Student: How does a binder cover a helical surface's oily side chains without stranding the charged ones among them? Our target is a four helix bundle protein from Verrucomicrobiota.

Target: METFEKLEVWREGKELAVEIYRSFRGCRDFSFRDQIQRAAVSVPANIAEGLERNSPAECKQFMSFAKGSAGEVRAFLLIAEEVQLLDKDQAQRLREQAIRVSKRLYRFILSLEARFHLKRGGCRTPFPPST

Starting minibinder: DPIEFLLEFLQFFNAYFDSDEDYDDDDDDDDDDDDDDEALLRDIVLLIALQILHWARKNNDPKVKKYAKEFLRFLIEKFPGPLAEDIKEIEEEL

Co-folded model of the target and the binder:
Amino acid sequence: METFEKLEVWREGKELAVEIYRSFRGCRDFSFRDQIQRAAVSVPANIAEGLERNSPAECKQFMSFAKGSAGEVRAFLLIAEEVQLLDKDQAQRLREQAIRVSKRLYRFILSLEARFHLKRGGCRTPFPPST
Amino acid sequence: DPIEFLLEFLQFFNAYFDSDEDYDDDDDDDDDDDDDDEALLRDIVLLIALQILHWARKNNDPKVKKYAKEFLRFLIEKFPGPLAEDIKEIEEEL
Repeated sequence: METFEKLEVWREGKELAVEIYRSFRGCRDFSFRDQIQRAAVSVPANIAEGLERNSPAECKQFMSFAKGSAGEVRAFLLIAEEVQLLDKDQAQRLREQAIRVSKRLYRFILSLEARFHLKRGGCRTPFPPST
Repeated sequence: DPIEFLLEFLQFFNAYFDSDEDYDDDDDDDDDDDDDDEALLRDIVLLIALQILHWARKNNDPKVKKYAKEFLRFLIEKFPGPLAEDIKEIEEEL
């Protein structure tokens, strides 16, 4: 078992990617399918990459990339529903799954920033460490 | 200094578990289930363990490896049960 497989946030990202692949297997809009599948795979790929980095700051950067890719999946799913590449129930289920992944990544990133004193785009943290 | 790096992780680890309770939640998309909080805690602890493993492997220094093992053993003792089993697997990769 790879070490990143132990993380629930990776497992959820991987499950989203798998469900996107399954849901689009019969899709004949190959350009759209390739785009959403690439975005979906980037979610767990970026999480795994972050875990191979040497610092919490680099780890956070890749978790942010993963969150961005989950946002792309959410956007593509809205389009896929509108143009009927997925039925309504399937699109809604996948969107709920992608939203959960996005929220878990968001909370993970906030926890890294708060507890490892990581800067947000150069802003100072308001919390001094309790020394 | 590799030792100072480990101590920074330990200090922030302790602060995380001692003071992460007191948010005023005024967000309307607050779906903090007990399961979600447990999963977040588990993932943060595993991230710390994996960062220690990766750091020890990259440094190729017996002192760094020794401290990495000590820190992982500390985590195993602090978090008994399934999380400890996952951390033990990480320790075995040192």

Tutor: It needs shapes that fit and partners for any polar groups it buries. Every structure and outcome we discuss is computed, and none is measured.

Student: The starting binder has no reliable pose, so no contacts to go on. After D37W and L46F in its second helix, how well does it bind?

Tutor: Probably about as well as before. The added aromatic rings bring no predicted pose, and the parent sequence stays.

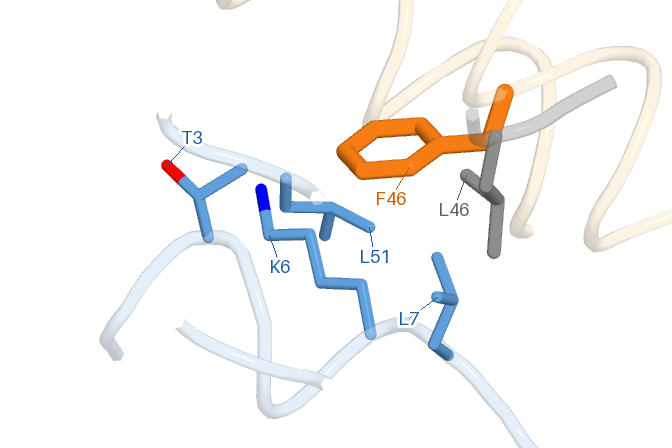
L46F near target Thr3, Lys6, Leu7 and Leu51, with the old side chain gray, the new orange and the target blue. Dashes in these pictures mark polar contacts in a single prediction; the text counts only contacts that most of the models share.

Student: Characterise binding with Y23F in a loop, K58A in helix two and E93D in helix four.

Tutor: Unchanged, the predictions say. There is still no definite pose, and none is kept.

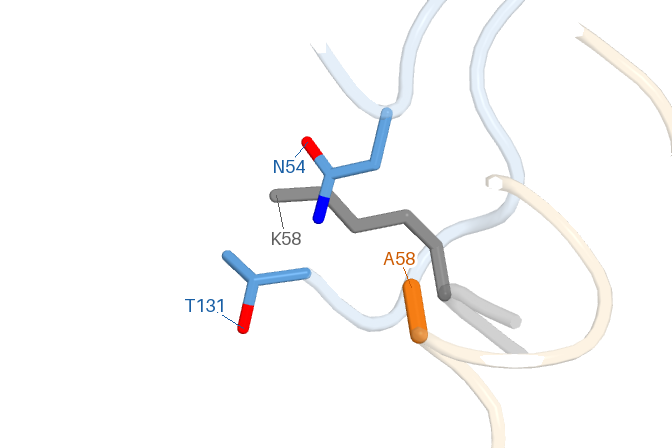
K58A near target Asn54 and Thr131.

Student: How would binding shift with Q51L and H54N, both in helix two?

Tutor: It is predicted to strengthen, and both enter the parent sequence. A pose emerges: binder Leu51 lies against target Asn54, Ser55, Pro56, Phe116 and Phe127, while binder Asn54 hydrogen-bonds to the backbone of target Leu51, Glu52 and Arg53. An oily anchor beside a polar one may fix the helix in place, though neither earns separate credit.

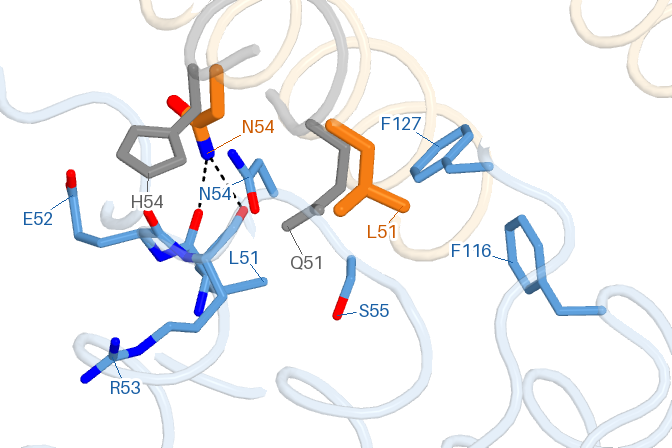
Q51L and H54N with target residues 51 to 55, Phe116 and Phe127.

Student: Binder Asp43 touches target Leu7, Glu8 and Phe108 and hydrogen-bonds to the backbone of Glu8 and Val9. With D43L, plus N54H undoing that asparagine, is binding tightened or loosened?

Tutor: Greatly loosened in the model, which no longer finds a dependable pose. Both changes remove backbone hydrogen bonds, so either could be responsible. We keep neither.

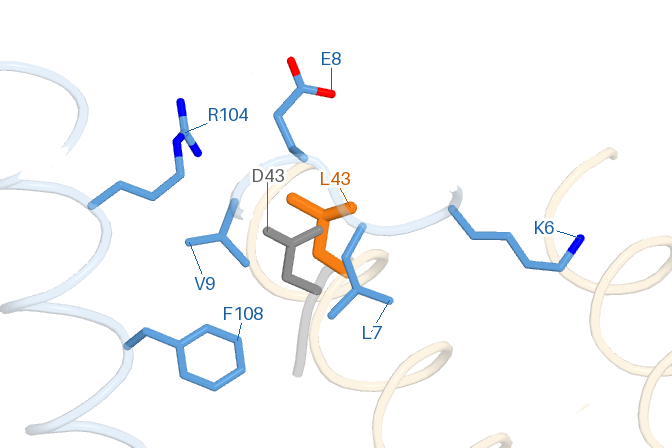
D43L overlaid on the earlier pose, near target Leu7, Glu8, Val9 and Phe108.

Student: Binder Asp37 forms a salt bridge with target Arg107, and binder Leu51 sits by target Pro56 and Phe116. How well does it bind after D37E and L51H?

Tutor: Far less well, by prediction, and the pose is lost, so both go. Polar histidine may suit that oily spot poorly, but the longer acid could also matter.

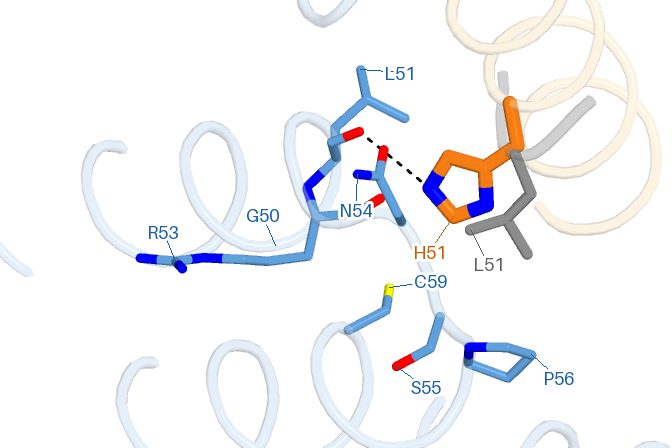
L51H near target Asn54, Ser55, Pro56 and Cys59.

Student: Tyr16, in the binder's first helix, rests on target Arg115, and binder Arg42 is near the like-charged target Arg11. Characterise binding with Y16M and R42F.

Tutor: Predicted binding is unchanged, so the parent sequence stands. Methionine still reaches Arg115, and phenylalanine finds no lasting partner. Removing the apparent repulsion brings no evident gain.

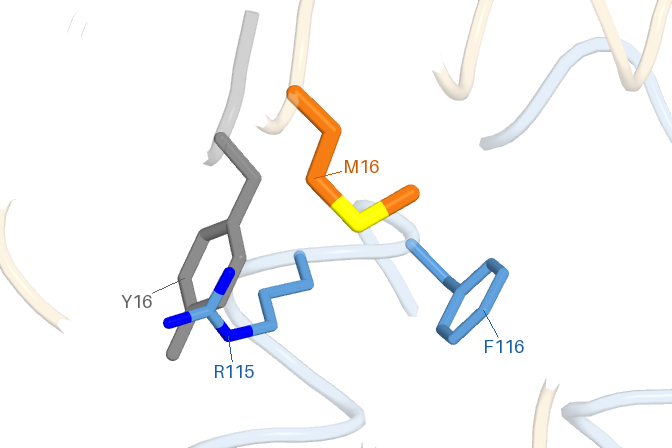
Y16M beside target Arg115 and Phe116.

Student: Binder Leu50 touches target Thr3. How would binding shift with L50I and, at that same tyrosine, Y16H?

Tutor: We expect it to strengthen, and both carry forward. His16 hydrogen-bonds to target His117, while Ile50 stays on Thr3. Binder Phe17, Ile44 and Leu47 gain contacts with target Arg115, Leu112 and Leu51 respectively, although binder Asn54 stops packing against target Asn54. The interface may have settled more snugly overall.

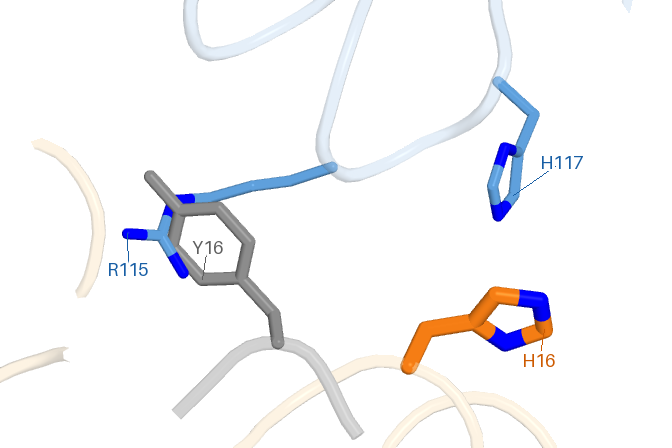
Y16H with target Arg115 and His117.

Student: With D37E and D43L together, altering the partners of target Arg107 and the Glu8–Val9 backbone, is binding tightened or loosened?

Tutor: Sharply loosened, it appears, with no credible predicted pose, so both are dropped. Leucine cannot accept the backbone's hydrogen bonds, but neither change appears alone, leaving the blame uncertain.

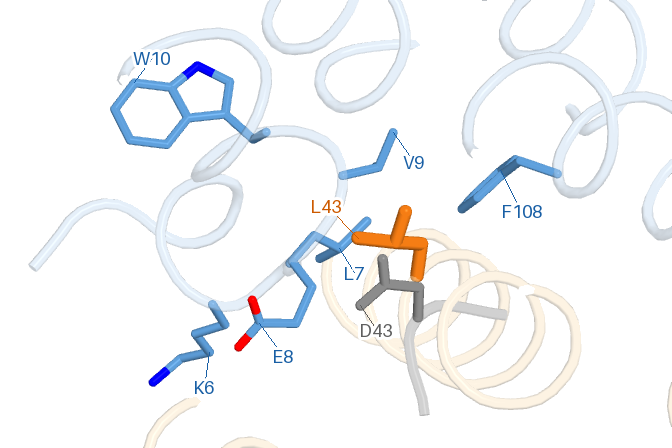
D43L overlaid on the earlier pose, near target residues 6 to 10 and Phe108.

Student: Binder Phe9 meets target Phe116 and Phe127, while binder Trp55 only grazes target Asn54. How well does it bind after F9M and W55E?

Tutor: About as well, the model suggests, and neither is adopted. Met9 retains Phe116, Glu55 remains marginal, and binder Leu47 slips off target Leu51. Neither aromatic ring seems essential.

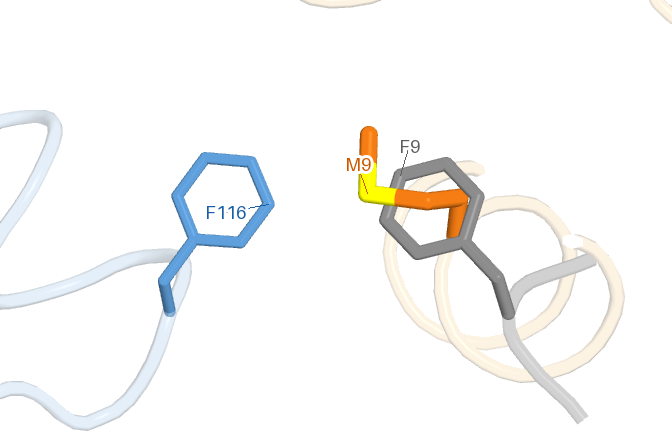
F9M beside target Phe116.

Student: Binder Lys58, like Trp55, just brushes target Asn54. Characterise binding with W55A and K58E.

Tutor: Computed binding improves, and both join the parent sequence. Glu58 hydrogen-bonds to target Asn54, while Ala55 hardly reaches it. The new bond is a plausible cause, though shedding the tryptophan may contribute.

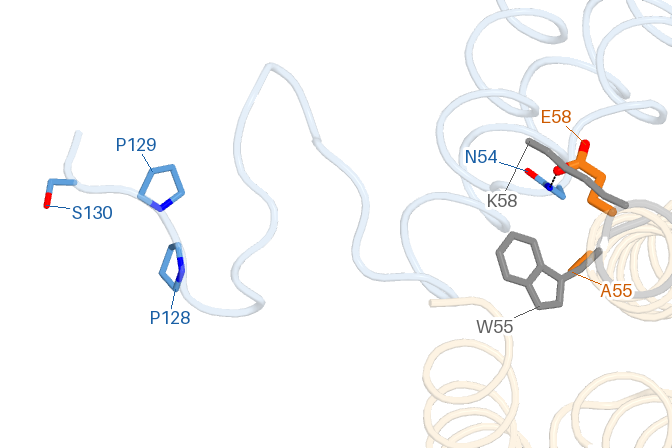
W55A and K58E near target Asn54, Pro128, Pro129 and Ser130.

Student: Binder Ile44 lies against target Phe108, Ser111 and Leu112. How would binding shift with I44T, plus A55T at that marginal position?

Tutor: It would probably not shift, so we leave both. Thr44 hydrogen-bonds to target Ser111 and touches Arg115, perhaps offsetting the lost oily packing. Thr55 stays peripheral.

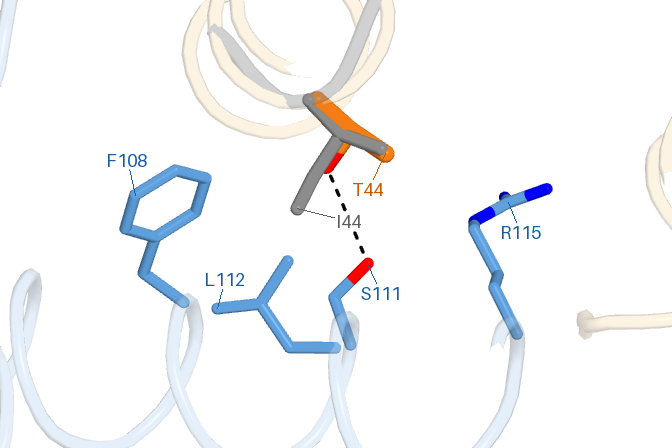
I44T among target Phe108, Ser111, Leu112 and Arg115.

Student: Binder Asp43 still holds the target backbone, and Ile50 touches target Thr3. With D43S and I50V, is binding tightened or loosened?

Tutor: Much loosened, computationally, with no settled pose, and both are discarded. Target Glu8 and Val9 begin a helix, where exposed backbone NH groups welcome a negative charge. Short, neutral serine may cap them poorly, although valine could share the blame.

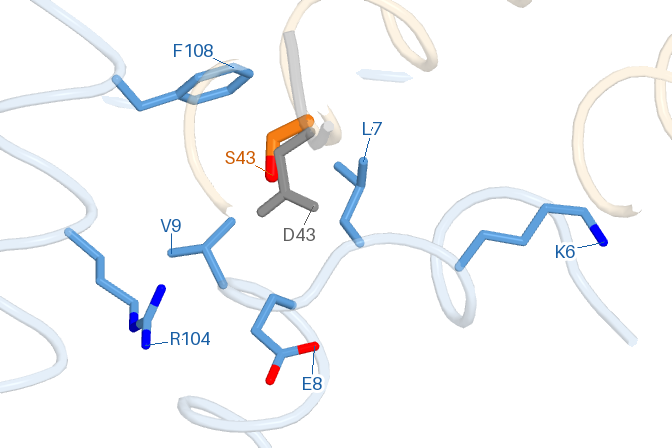
D43S near target Leu7, Glu8, Val9 and Phe108.

Student: Binder His16 now only skims target Arg115 and His117, Asp33 has no regular partner, and Ala39 touches target Glu8. How well does it bind after H16I, D33E and A39I?

Tutor: Better, by prediction, and all three stay. Ile39 spans target Glu8 and Arg104, plausibly covering their hydrocarbon stems. Ile16 skims Arg115, and Glu33 remains unengaged. Binder Phe9 leaves target Phe116, but Phe12 gains target Pro56, and Ala15 gains packing and a backbone hydrogen bond with Arg115. No single change can claim the improvement.

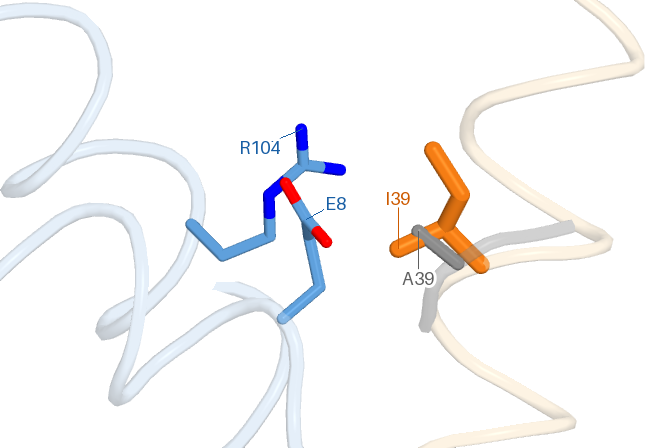
A39I with target Glu8 and Arg104.

Student: Binder Leu47 contacts target Leu51, Cys59, Phe108 and Leu112. Characterise binding with L47A alone.

Tutor: Predicted binding improves, and the parent sequence takes it. Ala47 touches only Phe108, and binder Leu40 loses target Ser111, yet binder Ile50 now reaches target Leu51, and binder Leu51 reaches Cys59. The leucine may have propped the helices apart, so trimming it lets its neighbours settle.

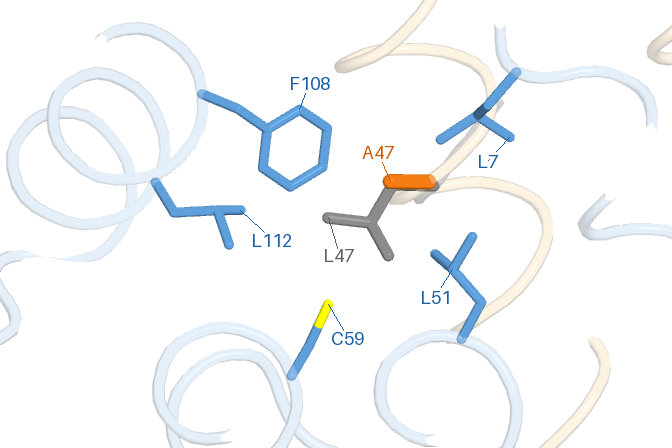
L47A among target Leu7, Leu51, Cys59, Phe108 and Leu112.

Student: Binder Leu40 rests on target Arg107 and Phe108, Ala47 on Phe108, and Ala55 grazes target Asn54. How would binding shift with L40F, A47V and A55L?

Tutor: It is expected to weaken greatly, so none is kept. Each gains contact: Phe40 with target Ser111, Val47 with target Leu7 and Leu51, and Leu55 with target Asn54. But binder Phe12 loses target Pro56, and Ala15 loses Phe116 and its bond to Arg115. The combined bulk may lever the first helix away.

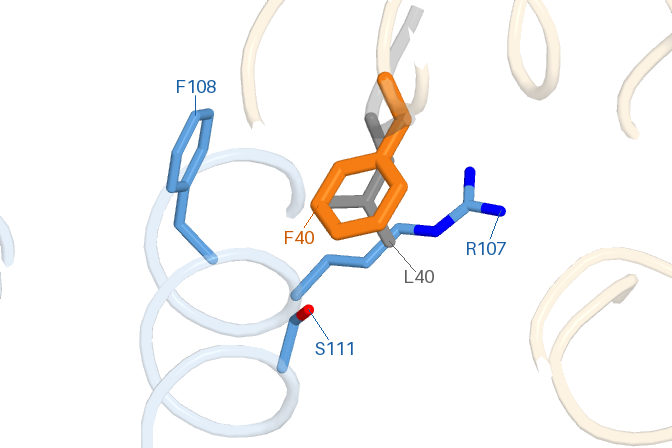
L40F against target Arg107, Phe108 and Ser111.

Student: In the binder's loop, Ser19 hydrogen-bonds to target Arg115, and Asp27 has no consistent contact. With S19E and D27G, is binding tightened or loosened?

Tutor: Seemingly neither in the model, and the parent sequence holds. Neither new residue engages the target, so the serine's bond looks dispensable.

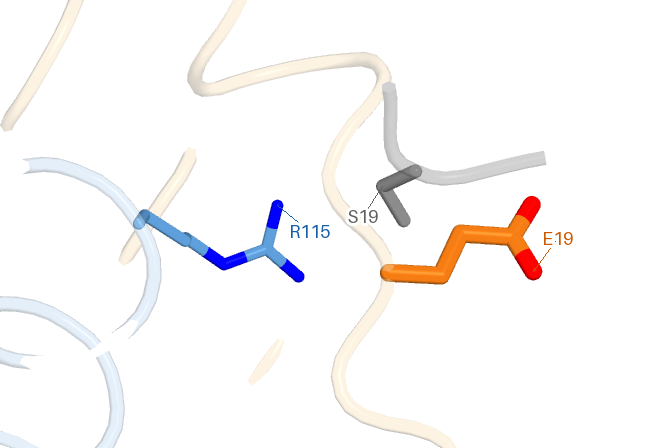
S19E near target Arg115.

Student: Binder Phe12 touches target Pro56 and Phe116, while Tyr67 in helix three has no steady partner. How well does it bind after F12Q, Y67K and, again, S19E?

Tutor: Probably about the same, so none is retained. Gln12 just brushes target Arg115, Glu19 and Lys67 are unengaged, and Ala15 loses its contacts. Other binder residues may compensate: Phe5 reaches target Pro56, Phe9 reaches Phe116, and Ile16 makes a backbone hydrogen bond with Arg115.

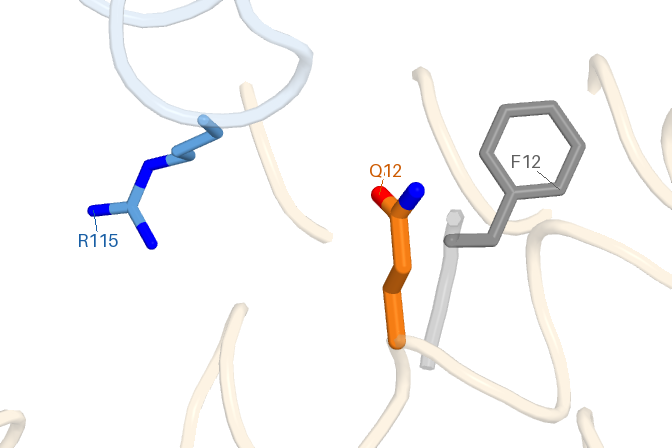
F12Q near target Arg115.

Student: Which design comes out best overall?

Tutor: The L47A mutant, with a confident modelled interface and far better predicted binding than the start: DPIEFLLEFLQFFNAIFDSDEDYDDDDDDDDDEDDDDEILLRDIVLAIAILILNAARENNDPKVKKYAKEFLRFLIEKFPGPLAEDIKEIEEEL

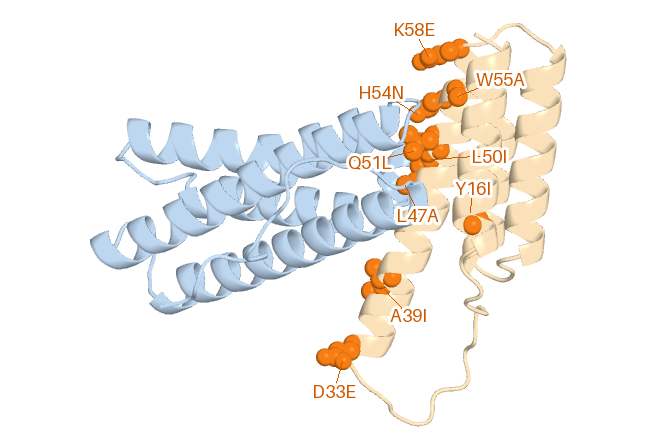
The final complex, with the target pale blue, the binder pale orange and side chains that differ from the start as orange spheres.

Student: So what does this target want?

Tutor: The predictions favor a helix with oily residues at binder positions 39, 40, 50 and 51, and a small alanine at 47 facing target Phe108. Position 44 accepts isoleucine or threonine. Polar anchors flank them: Asp43 for the backbone of target Glu8 and Val9, Asn54 for the backbone around target Arg53, and Glu58 for target Asn54. Binder Asp36 and Asp37 pair with target Arg104 and Arg107, and Asp86 and Glu89 with target Lys6. The first helix covers target Arg115 and Phe116 more forgivingly.

Since most changes come in groups, the cautions are provisional: avoid replacing Asp43, putting histidine at 51 or 54, lengthening Asp37, or enlarging 40, 47 and 55 together. The clearest single prediction is that position 47 does better with alanine than leucine, even though it touches less.